# Fitting a nanobody to a bacterial nitroreductase

An arginine on a loop of this bacterial nitroreductase stood out in a site rich in alanines, offering the starting nanobody both a salt bridge and a hydrogen bond. All structures and binding outcomes here were computed, not measured.

Target: MMDAYTAVVSKRDRRTFRAEPVPREALSRILNAGRMAGSAKNRQPCRFVVVDDQAMKAKLAGYGDFSRWIADAAVNVVIVVPQDARDLDAGRAAQNMMIVANAAGLASCPVTLQRGDEAMALLGIPAGNRIAITVALGFPAAEGSAVAKEVADIQAMVAGPRIPLDGYVHRGGWQAGTQDR

Starting nanobody: QVQLQESGGGLVQAGGSLRLSCAASGRTLSNNAMGWYRQAPGKEREFVATIISEWVKLYADSVKGRFTISRDNAKNTVYLQMNSLKPEDTAVYYCAAKRFVGAADFTGPEQYNYWGQGTQVTVSS

Predicted complex (target, then binder):
């Protein structure tokens, strides 16, 4: 079993998928990972609409400005919250799903559907709700190969295209620069 | 590192069944994606099946429904159950392993670092 740190730091957003469906047991675990995300006062605001029908995926793909590629995902999980709920709860659920998918060998990427009202009408989502985010899932297609690497590969993954950790961390207050230049 | 040894090949009549085994040594397979590939004379090595994690398996279209990949972590062994064999299944079958550190395309043979020596499967008509 992949350890939690490896699952988190190795996750990359991937938008190119093979045609094979996500195995039922794997999808169940991914959805349950989303369900287990914490929420304020345990209100559990997230609901998941699972879209794997090809005709429905093709229609759904038209409702975002940058979403055409989700038609090729094996499944799209639409995360719905009450209109007044915070995006944080949906973000926690989505990230849980994507980390568990990665640990199982599956690709995922979140996407915004800017025409949310049309997507809600398509999916029969009642008024008083909104689509917070959608998670596309599937088997990854080739995007360049990665050869299996030694344990040091984890260090290379965390050194990737991110500013260094000390650029993220402010100690004692915002003005405290890690680069006391 | 990982050493892989296939067994279970042989001659079988069309419609018959065969079970291939791939025993690993050197270290455990539980953190590896495992695959089966085959190569017929004059052809390129072809993807057959992979087991990526407990819940995630993938098969070539040509074997789907007939072949089943499985793993026994206690025995450090991967299996390929081959049913309803056809003459087209005749090939040398190779076991392969890749350390699993995240999602990747596991169908390409270039993805795998460790290979067995192969076992011959011959399906007579």

Numbering runs sequentially along each chain rather than by an antibody scheme. That arginine, target Arg18, met Asp105 and Thr107 in CDR3, the binder's third binding loop. Nearby, the CDR3 backbone hydrogen-bonded to target Ser10, Arg14 and Asn102. In the binder's CDR2, Trp55 lay against a helix, while Val56 and Leu58 covered target Phe139.

## CDR2 and the patch around target Phe139

Trial 1 introduced L58D+A103G+T107N. Binder Leu58 had rested on target Glu20 and Phe139, Ala103 on target Gly105 and Leu106, and Thr107 on target Arg18. This form was predicted to perform far worse than the running best, then the starting design. No reliable pose emerged, perhaps because all three substitutions removed nonpolar surface.

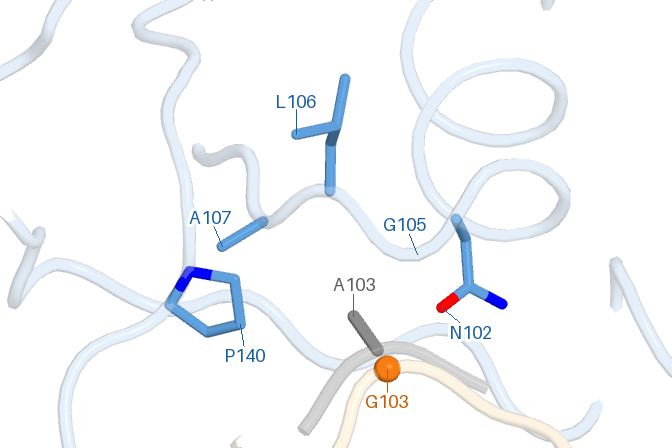
A103G overlaid on the earlier pose, with the old side chain gray, the new residue orange, and target residues including Asn102, Gly105 and Leu106 blue. In every panel, a dashed line is a polar contact in that particular model; the description keeps to bonds found in a majority of the models.

Trial 2, I52D+N113S, changed binder Ile52, which grazed target Ala104, Gly105 and Phe139, and Asn113, which had no regular partner. The variant was expected to bind far more weakly than the running best. Its placement was uncertain; a carboxylate may have been costly beside that uncharged patch.

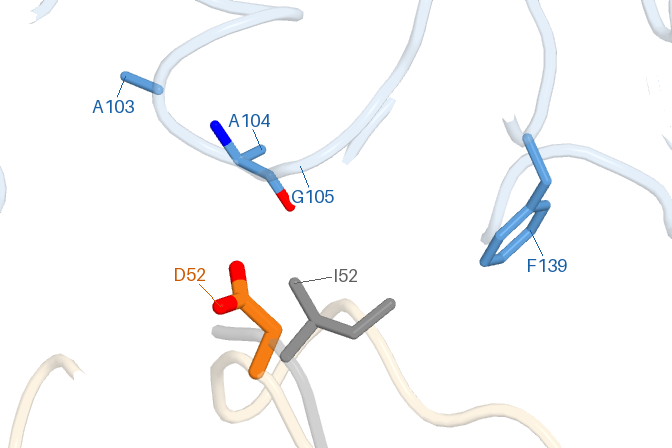
I52D overlaid on the earlier pose, near target Ala104, Gly105 and Phe139.

Trial 3, S30N+L58F, replaced binder Ser30, which brushed target Met1, and Leu58, on target Glu20 and Phe139. The prediction flagged a possible large affinity loss. No dependable pose remained, so a poor fit for the rigid ring was only a guess.

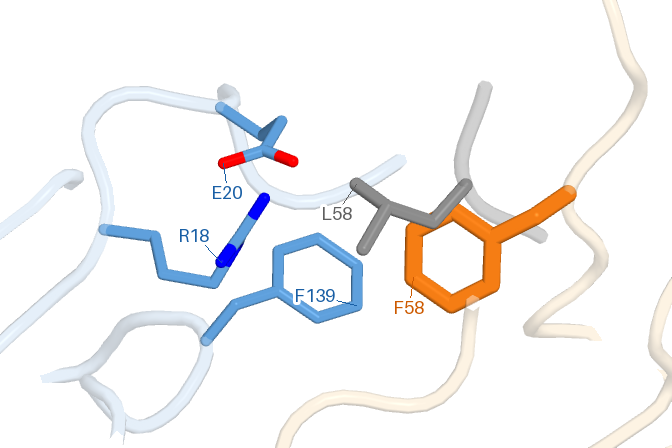
L58F beside target Arg18, Glu20 and Phe139.

Trial 4 was W55Y+L58Y+V101Y. Besides Leu58, it altered binder Trp55, on target Glu25, Ala26 and Arg29, and Val101, on target Ser10 and Met157. Computationally, this was likely a major setback. The complex was unresolved, and any of the three tyrosines could have fitted badly.

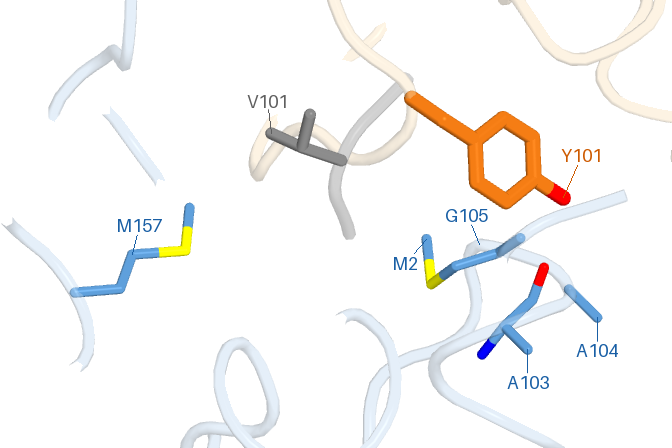
V101Y overlaid on the earlier pose, near target Met2, Gly105 and Met157.

## CDR3 and its neighbors

Trial 5, K57T+N113Q, changed binder Lys57, which skimmed target Phe139, and the unengaged Asn113. Predicted affinity improved, making this the running best. Binder Thr57 still skimmed the same residue, and Gln113 just reached target Lys149. Elsewhere, binder Ala103 traded target Gly105 for Ala107, binder Phe106 settled on that glycine, and binder Asp105 lost contacts with target Ala141 and Ala142. These mixed changes did not clearly explain the gain.

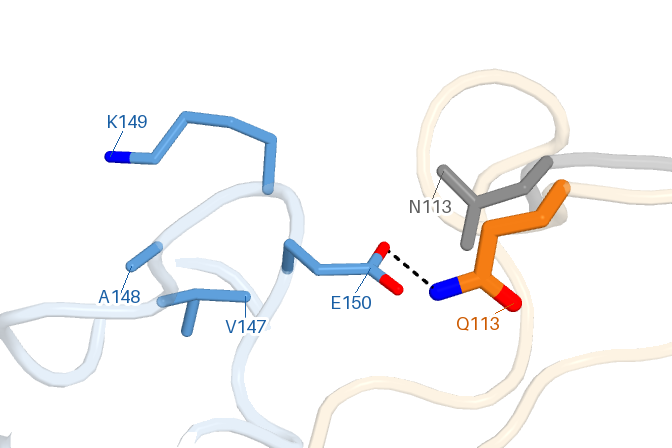
N113Q beside target Val147, Ala148, Lys149 and Glu150.

Trial 6 tried G102Y+T107Y, where binder Gly102 had lightly touched target Met2, Ser10, Asn102 and Gly105, and Thr107 now only grazed target Arg18. Modelled binding dropped sharply. The variant could not be placed reliably, possibly because two large rings crowded the loop.

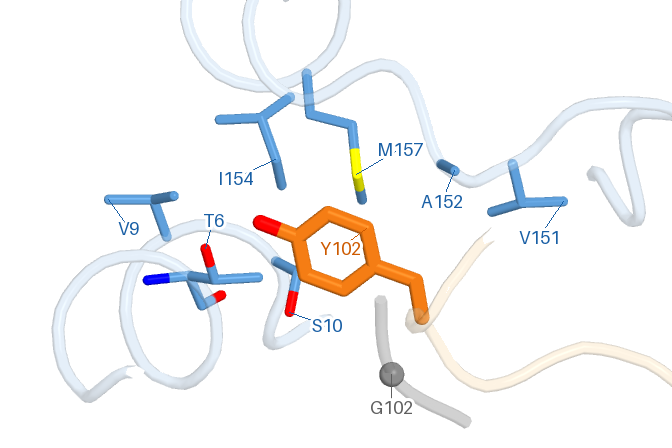
G102Y overlaid on the earlier pose, near target Thr6, Ser10 and Met157.

Trial 7 made F100R+A103G+Q111E. Binder Phe100 had lain on target Met2, Ala104 and Gly105, Ala103 on target Leu106 and Ala107, and Gln111 loosely by target Val147 and Ala148. This form performed far worse than the running best in the prediction. No clear pose formed, and lost nonpolar packing was one plausible cause.

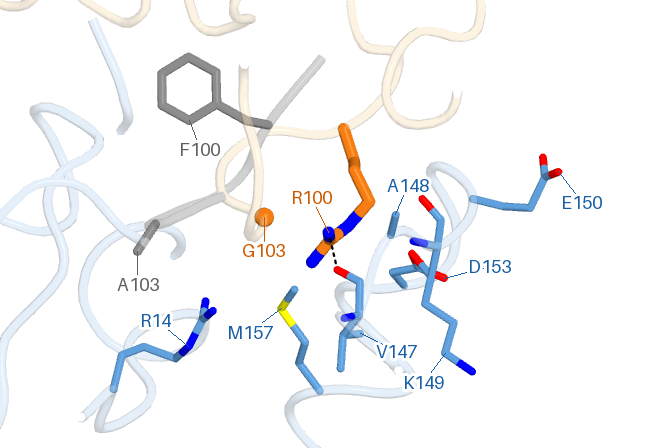
F100R+A103G with target residues including Arg14, Glu150 and Met157.

Trial 8, R99F+G102N+A103Y, replaced binder Arg99, on target Ala152, the lightly engaged Gly102, and Ala103, whose backbone bonded to target Arg14 and Asn102. Much weaker binding was expected. The pose was uncertain, but added bulk may have kept that backbone from its partners.

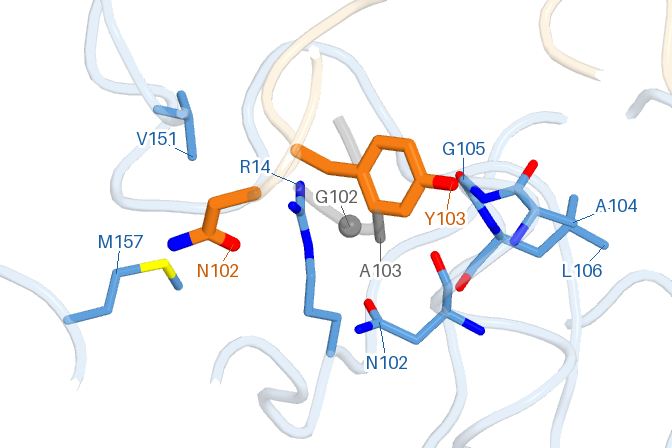
G102N+A103Y overlaid on the earlier pose, near target Arg14, Asn102 and Leu106.

Trial 9, L58M+A104I, changed binder Leu58, on target Glu20 and Phe139, and Ala104, which brushed target Arg14, Gly105 and Pro140. The calculation flagged a possible steep loss of affinity. Binder Met58 kept leucine's partners and added target Arg18, while Ile104 reached target Ala148. Binder Ala103 and Phe106 lost the packing acquired in trial 5, which may have mattered, although Asp105 gained a salt bridge to target Arg18.

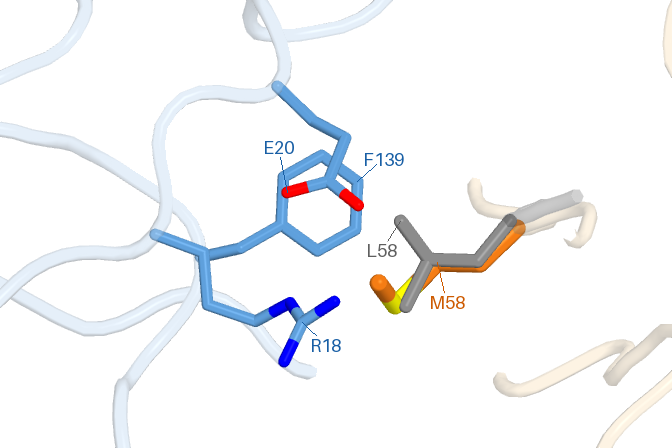
L58M beside target Arg18, Glu20 and Phe139.

Trial 10, F100R+F106E+T107I, replaced both binder phenylalanines touching target Gly105, plus the threonine by target Arg18. It was likely a severe setback, by prediction. No trustworthy pose emerged; charged side chains probably suited this uncharged surface poorly.

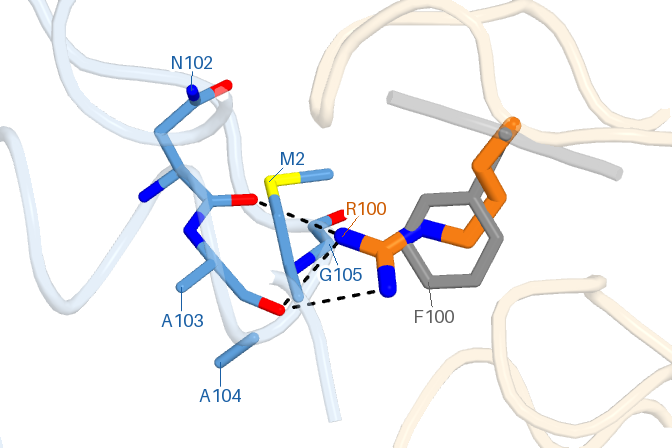
F100R near target Met2, Ala104 and Gly105.

Trial 11 was K98A+F106Y+Q113N. Binder Lys98 had no lasting contact, Phe106 rested on target Gly105, and Gln113 grazed target Lys149. Predicted affinity was badly compromised. Without a settled pose the cause stayed unclear, though tyrosine's hydroxyl may have been hard to accommodate.

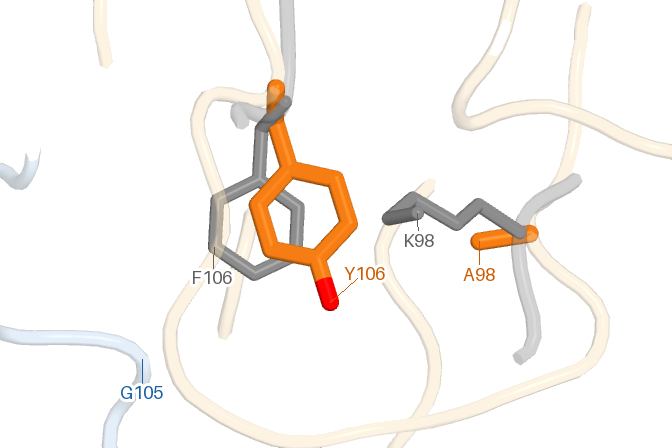
K98A+F106Y with target Gly105.

## Where CDR3 meets target Arg14 and the Ala148 loop

Trial 12 tried A104R+Q111R, where binder Ala104 had skimmed target Arg14, Gly105 and Pro140, and Gln111 target Val147 and Ala148. Binding fell in the model. Binder Arg111 made only glancing contacts, while Arg104 sat close to target Arg14, suggesting charge repulsion in this pose.

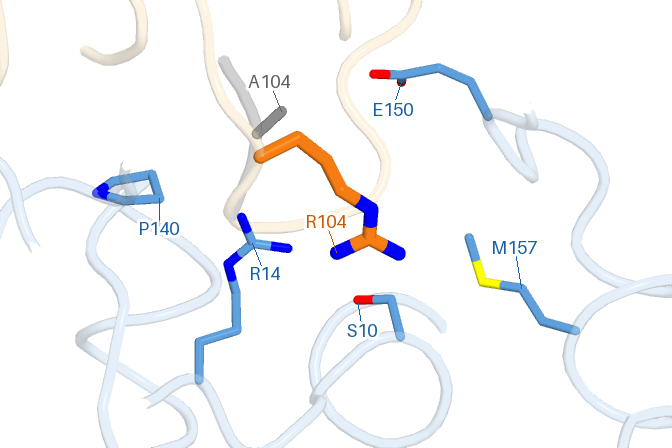
A104R near target Arg14, Pro140 and Glu150.

Trial 13, L58V+F100D+V101A, changed binder Leu58, on target Phe139, Phe100, on target Met2, and Val101, now on target Ala152 and Ile154. This form was computed to perform far worse than the running best. It had no convincing pose, plausibly because three hydrophobic contacts were trimmed or made charged at once.

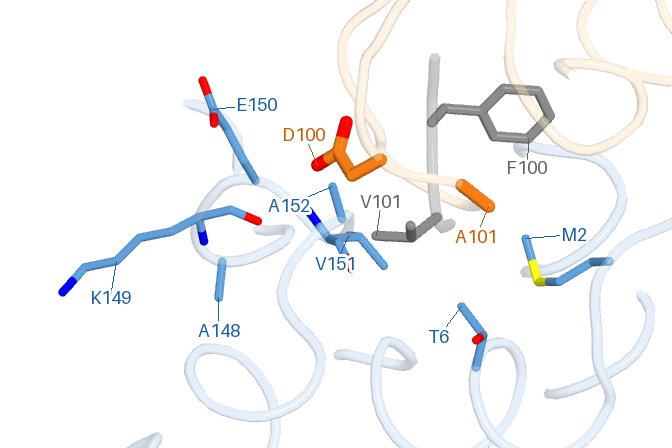
F100D+V101A near target Met2, Thr6 and Ala152.

Trial 14, R99V+A104M+Q111N, replaced binder Arg99, on target Ala152, along with Ala104 and Gln111, loosely by target Arg14 and Ala148 respectively. Weaker binding was expected. Binder Met104 reached target Glu150 and Asn111 grazed it, but Val99 found no partner. Binder Phe100 left target Met2 and Gly105, and Val101 lost its hydrogen bond to target Ser10, perhaps outweighing new contacts from binder Asn31 and Ile52.

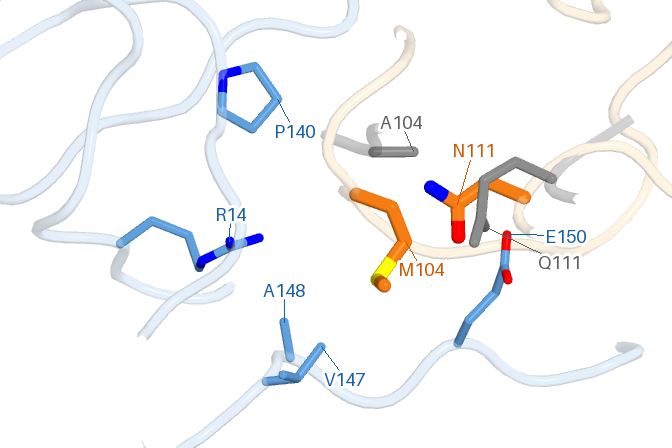
A104M+Q111N near target Arg14, Ala148 and Glu150.

Trial 15 made R99F+V101I+Q111S. Binder Arg99 and Val101 had shared target Ala152, with Gln111 brushing target Val147 and Ala148. The prediction suggested little change in affinity, so the running best stayed. Binder Phe99 met target Val151, and Ser111 lost touch. Binder Ile101 kept valine's contacts and added packing against target Thr6, Ser10 and Met157, so a slightly larger branched side chain seemed tolerable.

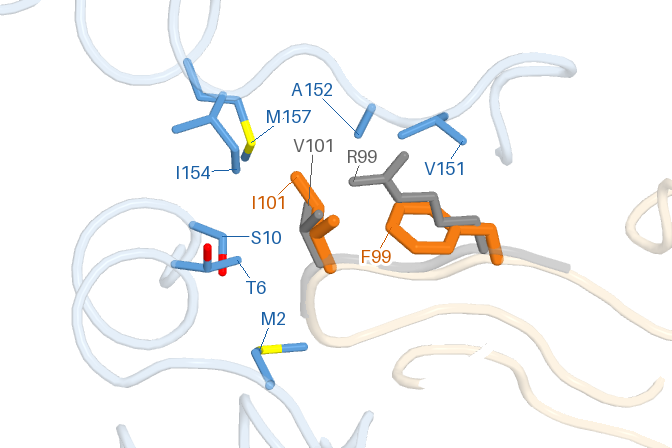
R99F+V101I near target Ser10, Val151, Ile154 and Met157.

Trial 16 was F100L+A104R+G108L. Binder Phe100 had covered target Met2, Ala104 and Gly105, binder Ala104 had grazed target Arg14, and Gly108 had no steady partner. The model made this a likely improvement, and it became the running best.

The pose shifted, and binder Arg104 formed backbone hydrogen bonds with target Arg14, Ala141 and Ala142. Binder Leu100 held target Met2, Leu108 brushed target Ala142, and Asp105 gained a salt bridge to target Arg18. These gains may have offset lost hydrogen bonds to target Ser10 and Asn102. Compared with trial 12, the effect of A104R apparently depended on the substitutions accompanying it.

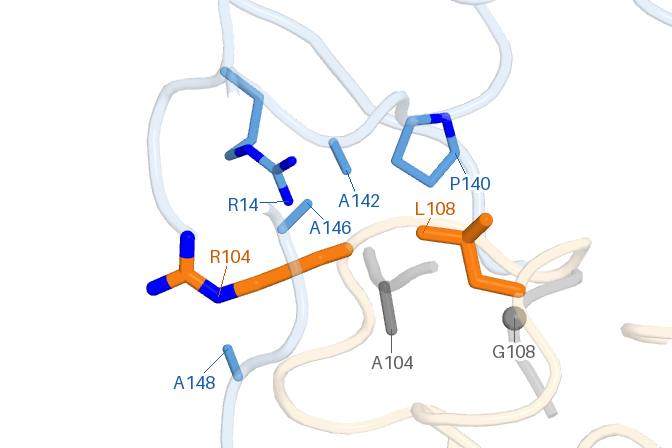
A104R+G108L near target Arg14, Pro140 and Ala142.

Trial 17, M34V+K98A+Q113N, changed three binder residues that had no regular target contact. Predicted affinity improved, and all three substitutions were kept. Of the new residues, only Asn113 reached the target, grazing its Ala148. Binder Ala103 regained its hydrogen bond to target Asn102 and Val56 settled on target Ala104, though other contacts faded, so any benefit was probably indirect. K98A+Q113N had also appeared in trial 11, which cast suspicion on F106Y there without isolating it.

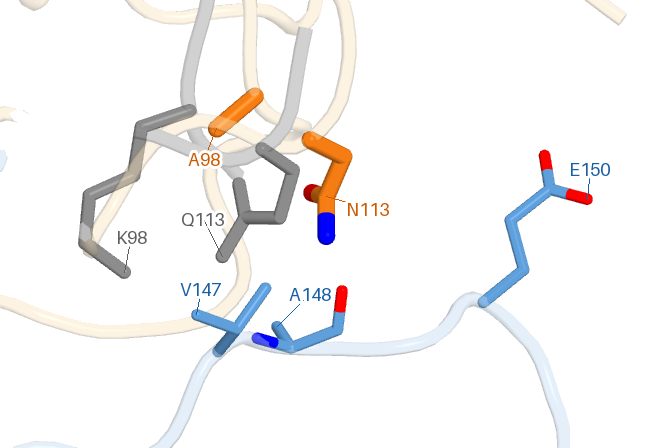
K98A+Q113N near target Val147, Ala148 and Glu150.

## The whole interface

The overall best design carried M34V+K57T+K98A+F100L+A104R+G108L, with position 113 back to asparagine. It was predicted to be far better than the start, and its interface was modelled with confidence.

Final nanobody: QVQLQESGGGLVQAGGSLRLSCAASGRTLSNNAVGWYRQAPGKEREFVATIISEWVTLYADSVKGRFTISRDNAKNTVYLQMNSLKPEDTAVYYCAAARLVGARDFTLPEQYNYWGQGTQVTVSS

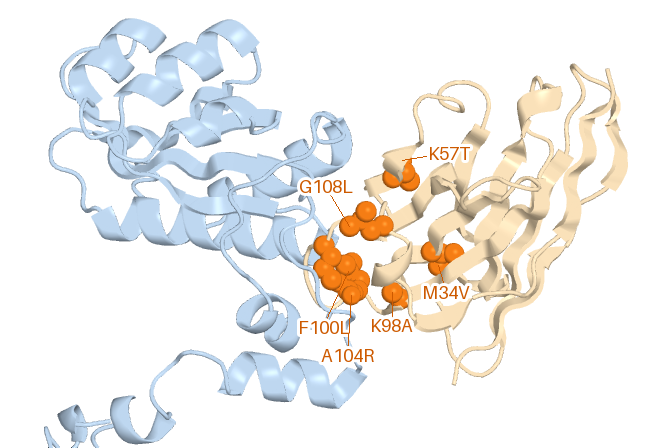
The final complex, with the target pale blue, the binder pale orange, and side chains that differ from the start as orange spheres.

The predictions favored a largely hydrophobic CDR2: Ile52, Val56 and Leu58 around target Phe139, Trp55 against target Glu25, Ala26 and Arg29, and a small polar Ser53 bonding to the backbone of target Ala104. In CDR1, Asn31 held target Met1.

In CDR3, they favored a nonpolar residue at 100 for target Met2 and a branched one at 101 for target Met157. Small residues at 102 and 103 probably let the backbone reach target Ser10, Arg14 and Asn102, while binder Asp105 and Thr107 supplied a carboxylate and a hydroxyl for target Arg18.

Designs fared poorly in the predictions when they replaced binder Leu58 or Phe106, put charge at 52 or 100, or enlarged 102 or 103. A larger residue at 104 accompanied a gain only alongside F100L+G108L and a shifted pose. Every trial combined substitutions, so each of these preferences remained an inference.